The target is the antitoxin SocA-like Panacea domain-containing protein from Gammaproteobacteria.

Target sequence: MIFSEQKVAQMAAFFLARREAPMAHIKLMKLLYLADRLSMERYDAPMSDDSQCNMKNGPILSATLDLMNGSRSSDAWSALISPIRNNEVTLQRDFAWDELDELSRADLAILEEVFANFGQLKRWELVDYVHTLPEWENPGSSSKPIDSEVTFKSFGLTKVQAHEKVSMLQTRKLLGQKLAEMS

Starting minibinder: LEELFSNPELVERYEKKMNPKNGERFRKTIEALKGDGEELRVKLLAQVLYQTKYGKKVMELMQ

Backbone model:
Amino acid sequence: MIFSEQKVAQMAAFFLARREAPMAHIKLMKLLYLADRLSMERYDAPMSDDSQCNMKNGPILSATLDLMNGSRSSDAWSALISPIRNNEVTLQRDFAWDELDELSRADLAILEEVFANFGQLKRWELVDYVHTLPEWENPGSSSKPIDSEVTFKSFGLTKVQAHEKVSMLQTRKLLGQKLAEMS
Amino acid sequence: LEELFSNPELVERYEKKMNPKNGERFRKTIEALKGDGEELRVKLLAQVLYQTKYGKKVMELMQ
């Protein structure tokens, strides 16, 4: 599958709507990463199809981070998510839940579960939590790609099983490229 | 799920029960997966169906 700015904007909008207040952009990013992680555990594929990278303050979604900090421009993102102000982001507008048309019922269930489990944590409590994840490592630089095999092994898979899941992610990426060419 | 790759009439019937946007996404996904091995394409299709709104419709139609 292929990264969609509209889909990640809707994922972020879900969390902001559930919070009903401004959210620290670091906290929002960790909630988004945890949604990708839970989707990988439950359905063998991330929700966002974004690149997952380690940074000093924990895992991030690379293209989504660029959208959030404004270095990547998107009408889909900016229609729903404010620029960062005072380290926080807000919803740009209200919306009906059925407007989140890029999110499946399975996606919404994952987002609800992530918010239920982690939405009450403060930004630095979330950072402490994601530093405990097996796939996190200090990048030694600004960022380093996460090894998804480590993530899959953390769900209880053997090395061989985890390698098979990573291979499926690679084929999934090729499927997305093929679908983009057919448009 | 494997029958979707060998039965174009089935794909067309399901497509007609969706809005045009979702029907097109469904058809293109089946076409894109035909180049993959039989076990792999079924697993990938299942992932896509769980992650798309049209996937719920496909799962209902296959019951």

All structures and effects on binding described here are computed predictions, not measurements.

Our model estimates that the first substitution, R25→A, leaves binding about the same. In the starting design, R25 on the binder's third helix forms a salt bridge with target E102. Alanine makes no lasting contact there, and binder E31 also loses its packing against target M182. The bridge therefore seems dispensable, perhaps because binder K21 also pairs with E102. The starting design remains the incumbent, the best design so far, on which the next variant is built and against which it is judged.

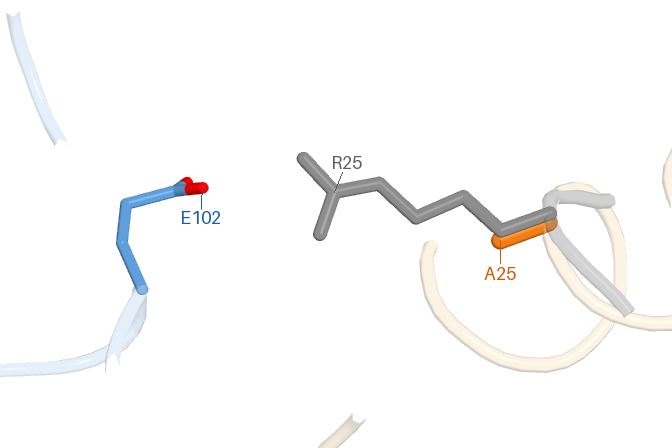
R25→A near target E102, with the old side chain in gray, the new one in orange and the target in blue. Throughout, dashed lines are the polar contacts of just the one model drawn; the text goes by what most predictions agree on, which may be fewer bonds.

For the Y50→I variant, the predicted strength of binding grows greatly. On the binder's fourth helix, tyrosine and isoleucine both rest against target Y43 and hydrogen-bond through their backbone to target S104. A smaller, purely hydrophobic side chain may fit more comfortably, but the unchanged contacts do not explain the gain. This variant becomes the incumbent.

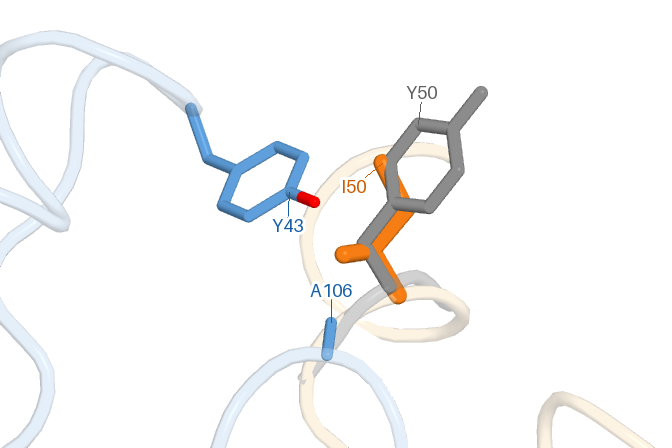
Y50→I beside target Y43 and A106.

For binding to the target, L44→D is predicted to be highly detrimental. L44, on the fourth helix, lies against target M168 and R172; with aspartate there, the model cannot place the binder reliably. A nearby arginine might look like a partner for an acid, but losing hydrophobic packing and burying a charge beside methionine probably cost more than such a pairing could return. L44 stays.

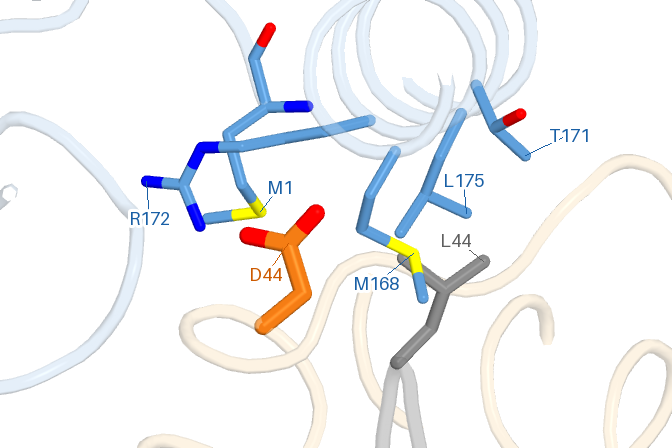
L44→D laid onto the incumbent's pose, among target M1, M168, T171, R172 and L175.

Our model estimates that G35→A sharply diminishes binding. G35, on the third helix, only grazes target K178, yet adding a methyl group leaves the bound arrangement uncertain. Its sparse contact does little to explain this. Glycine may allow a close approach to the target, or a backbone shape at the helix end that other residues adopt poorly. The substitution is dropped.

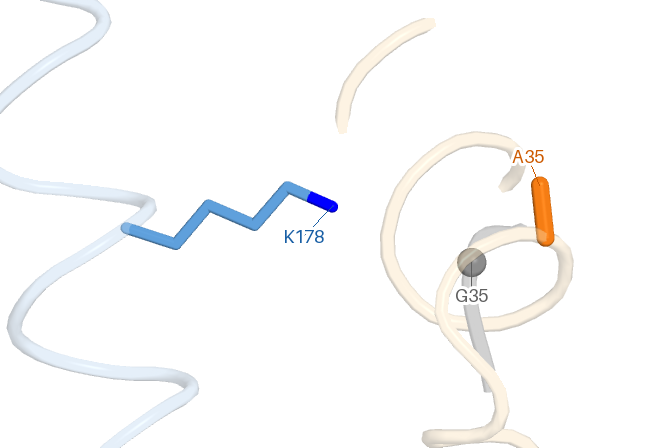
G35→A laid onto the incumbent's pose, next to target K178.

For the T29→W variant, the computed strength of binding shrinks greatly. T29, on the third helix, just brushes target L179, whereas tryptophan reaches target M1, L175, G176 and L179, and binder K28 gains contact with L179 too. On the fourth helix, however, L40 loses target T171, and L44 loses target M168 and R172. The large ring appears to act as a wedge, making local contacts at the expense of more valuable ones. T29 is kept.

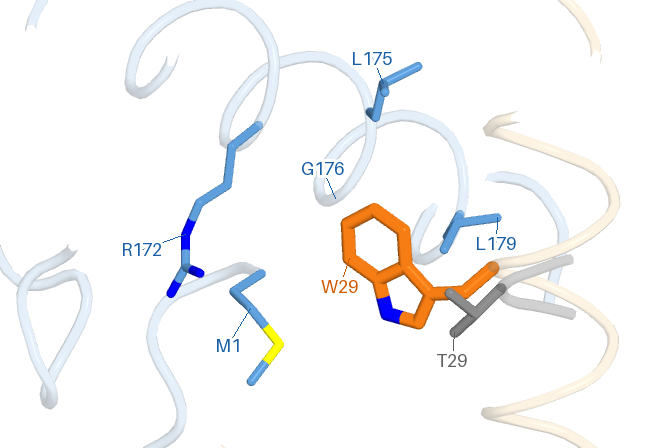
T29→W among target M1, R172, L175, G176 and L179.

For binding to the target, G35→W is expected to be strongly detrimental. Tryptophan could in principle lie along the side chain of target K178, which glycine scarcely meets, but no dependable complex emerges. Since both a small and a large replacement fare badly, the position probably needs glycine's flexibility or its lack of a side chain. G35 stays.

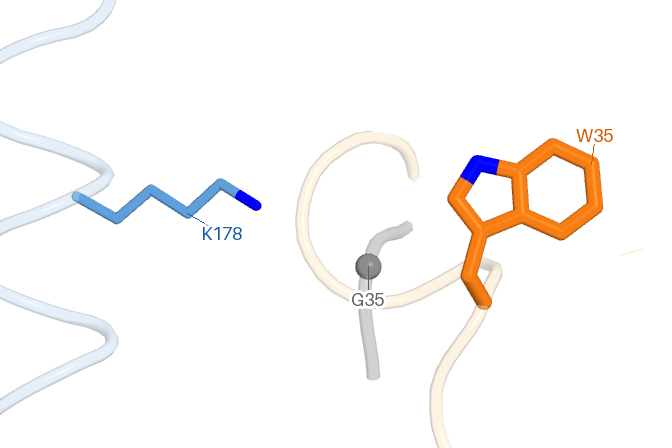
G35→W next to target K178.

Our model estimates that A32→W greatly weakens binding. A32, on the third helix, nestles against target K178 and L179 and makes a backbone hydrogen bond to K178. With tryptophan, the binder has no well-defined placement. Alanine in an interface does not always signal spare room: here it probably marks where two helices approach too closely for a ring. The incumbent stands.

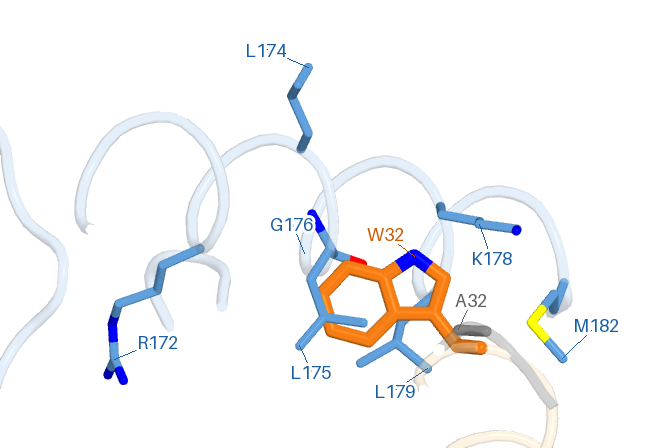
A32→W laid onto the incumbent's pose, with target residues including L175, K178, L179 and M182.

For the Q47→N variant, the predicted strength of binding shrinks. Q47, on the fourth helix, hydrogen-bonds to target R172 and the backbone of target Y43, and leans on target A45. Asparagine, shorter by a methylene group, keeps both hydrogen bonds but loses A45. This suggests that reach and packing matter even when the amide is preserved, and Q47 is retained.

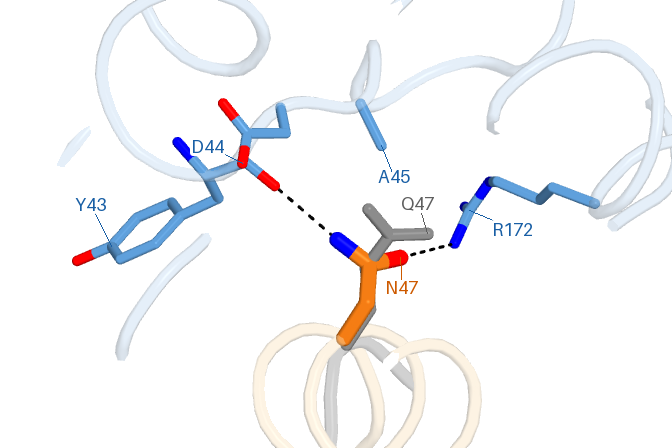
Q47→N with target Y43, D44, A45 and R172.

For binding to the target, Q51→Y is modelled as severely detrimental. Q51, a helical turn beyond Q47, hydrogen-bonds to target R172 and the backbone of target P46. The tyrosine variant cannot be positioned with confidence. Glutamine's flexible amide can donate and accept hydrogen bonds at once, in a geometry that a rigid, bulky ring is unlikely to reproduce. Q51 stays.

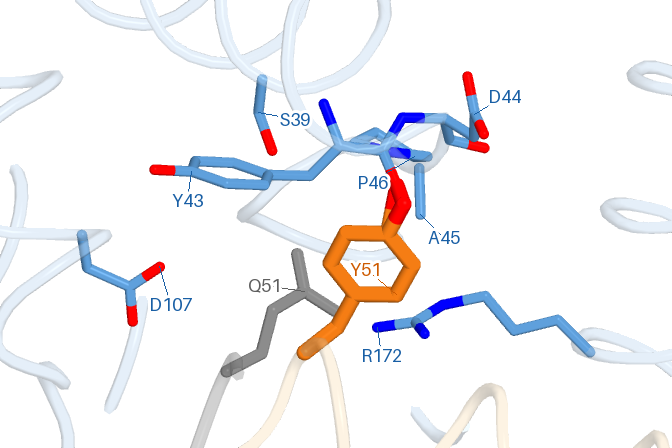
Q51→Y with target residues including S39, A45, P46 and R172.

Our model estimates that R25→Y diminishes binding. Like alanine, tyrosine gives up the salt bridge to target E102 and finds no stable contact in exchange. This time, binder K21 also loses its bridge to target D101. Because alanine is tolerated, albeit in the starting design, the penalty more likely comes from the ring disturbing its surroundings than from the missing arginine alone. R25 is kept.

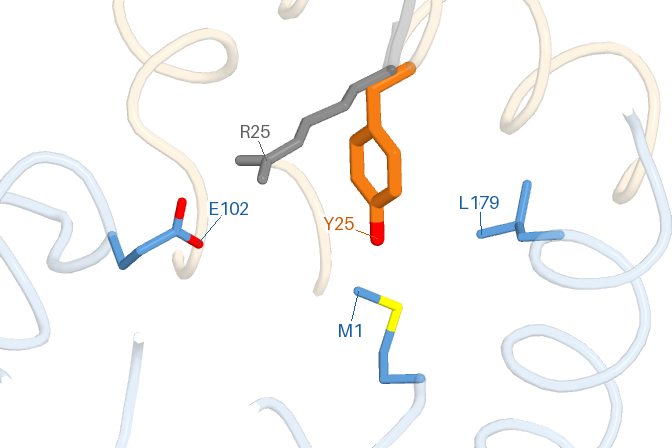
R25→Y near target M1, E102 and L179.

For the Q47→A variant, the expected strength of binding falls steeply. Alanine can make neither of glutamine's hydrogen bonds, to target R172 and the Y43 backbone, and offers less reach toward target A45. The model no longer settles on a bound arrangement. The ranking of glutamine, then asparagine, then alanine suggests that both the amide and its reach count. The incumbent is unchanged.

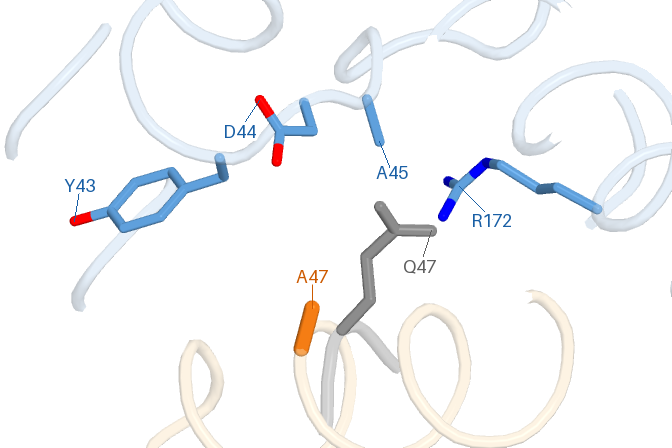
Q47→A laid onto the incumbent's pose, with target Y43, D44, A45 and R172.

For binding to the target, D36→F is predicted to be highly beneficial. D36 sits in the loop between the binder's third and fourth helices and has no consistent target partner. Phenylalanine settles against T171, L174 and L175 on a target helix. It probably covers a largely nonpolar patch that aspartate cannot use, and, unlike tryptophan at position 29, it displaces no other contacts. The new incumbent carries Y50→I/D36→F.

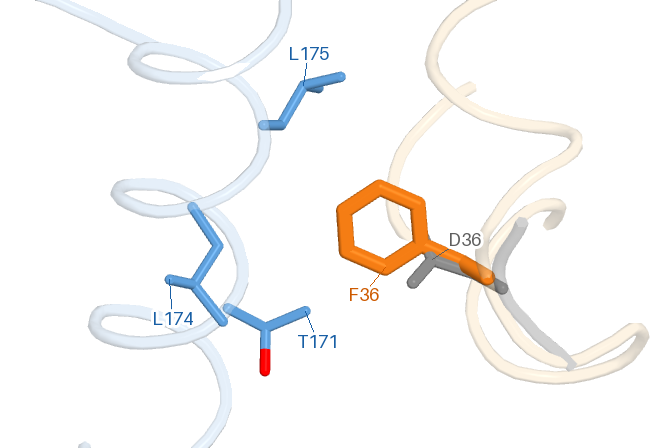
D36→F beside target T171, L174 and L175.

Our model estimates that V48→W greatly diminishes binding. Both residues touch target M1 from the fourth helix. With tryptophan, binder T29 gains packing against target L179, and binder Q51 gains hydrogen bonds to target K7 and S39, but the salt bridges from binder K21 and R25 to the target's D101 and E102 patch disappear. The extra bulk seems to shift the binder away from these acids. V48 stays.

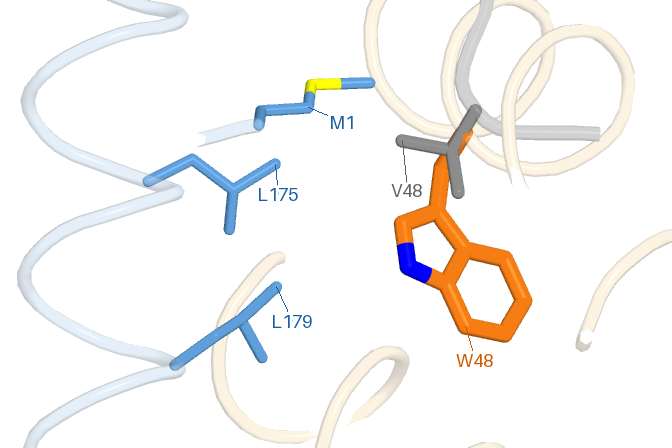
V48→W with target M1, L175 and L179.

For the K43→R variant, the predicted strength of binding persists at about the same level. K43, on the fourth helix, rests on target M168. Arginine keeps that contact and adds a salt bridge to target E164. The new pair may bring little because both charges are already well served by water. The substitution is not carried forward.

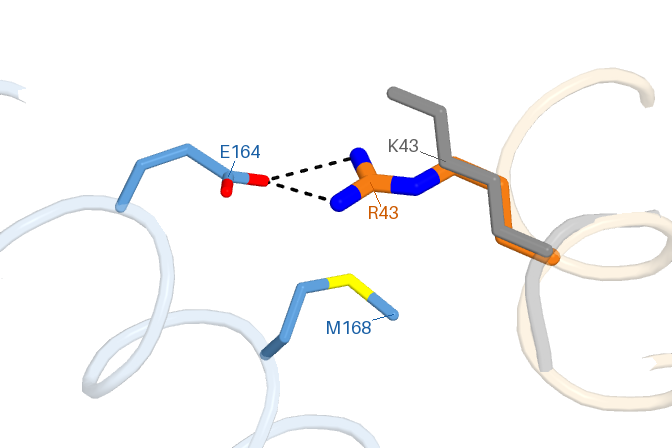
K43→R with target E164 and M168.

For binding to the target, K56→D is computed to be beneficial. K56, on the fifth helix, holds a positive charge close to the likewise positive target R105. Aspartate instead sits against target S104 and R105 and hydrogen-bonds to the R105 backbone. Elsewhere, binder Q51 gains hydrogen bonds to target K7, S39 and the A45 backbone, while binder K53 loses its packing against target L103. Relief of repulsion and the added hydrogen bonds plausibly account for the gain, and the substitution is kept.

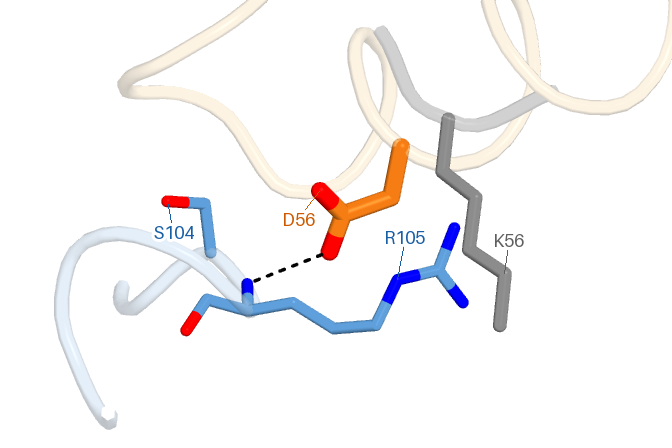
K56→D beside target S104 and R105.

The best design overall is Y50→I/D36→F/K56→D. It is predicted to bind far better than the start, with a confidently modelled interface.

Final sequence: LEELFSNPELVERYEKKMNPKNGERFRKTIEALKGFGEELRVKLLAQVLIQTKYGDKVMELMQ

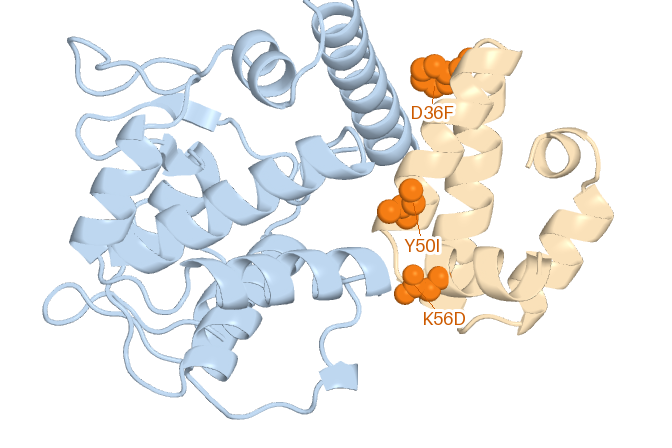
The final complex, with the target in pale blue, the binder in pale orange and the side chains of binder F36, I50 and D56 as orange spheres.

The predictions favor a binder that covers the target's helical stretch from M168 to M182 with hydrophobic side chains of well-matched size. Binder L33, L40 and L44 supply aliphatic packing, F36 extends it with an aromatic ring, and A32 and G35 are best left small. Toward the target's other regions, they favor glutamines at binder positions 47 and 51, whose amides reach the backbone around target D44 to P46, with Q51 also engaging S39 and R172. Isoleucine is preferred to tyrosine at position 50, against target Y43, and aspartate to lysine at position 56, beside target R105. Basic binder residues complement target D101 and E102, although the R25 bridge alone appears dispensable.

The predictions disfavor an acid at binder position 44, shorter side chains at 47, tyrosine at 25 or 51, and tryptophan at 29, 32, 35 or 48. Added bulk is favored where it reaches uncovered nonpolar surface and leaves the existing interface in place.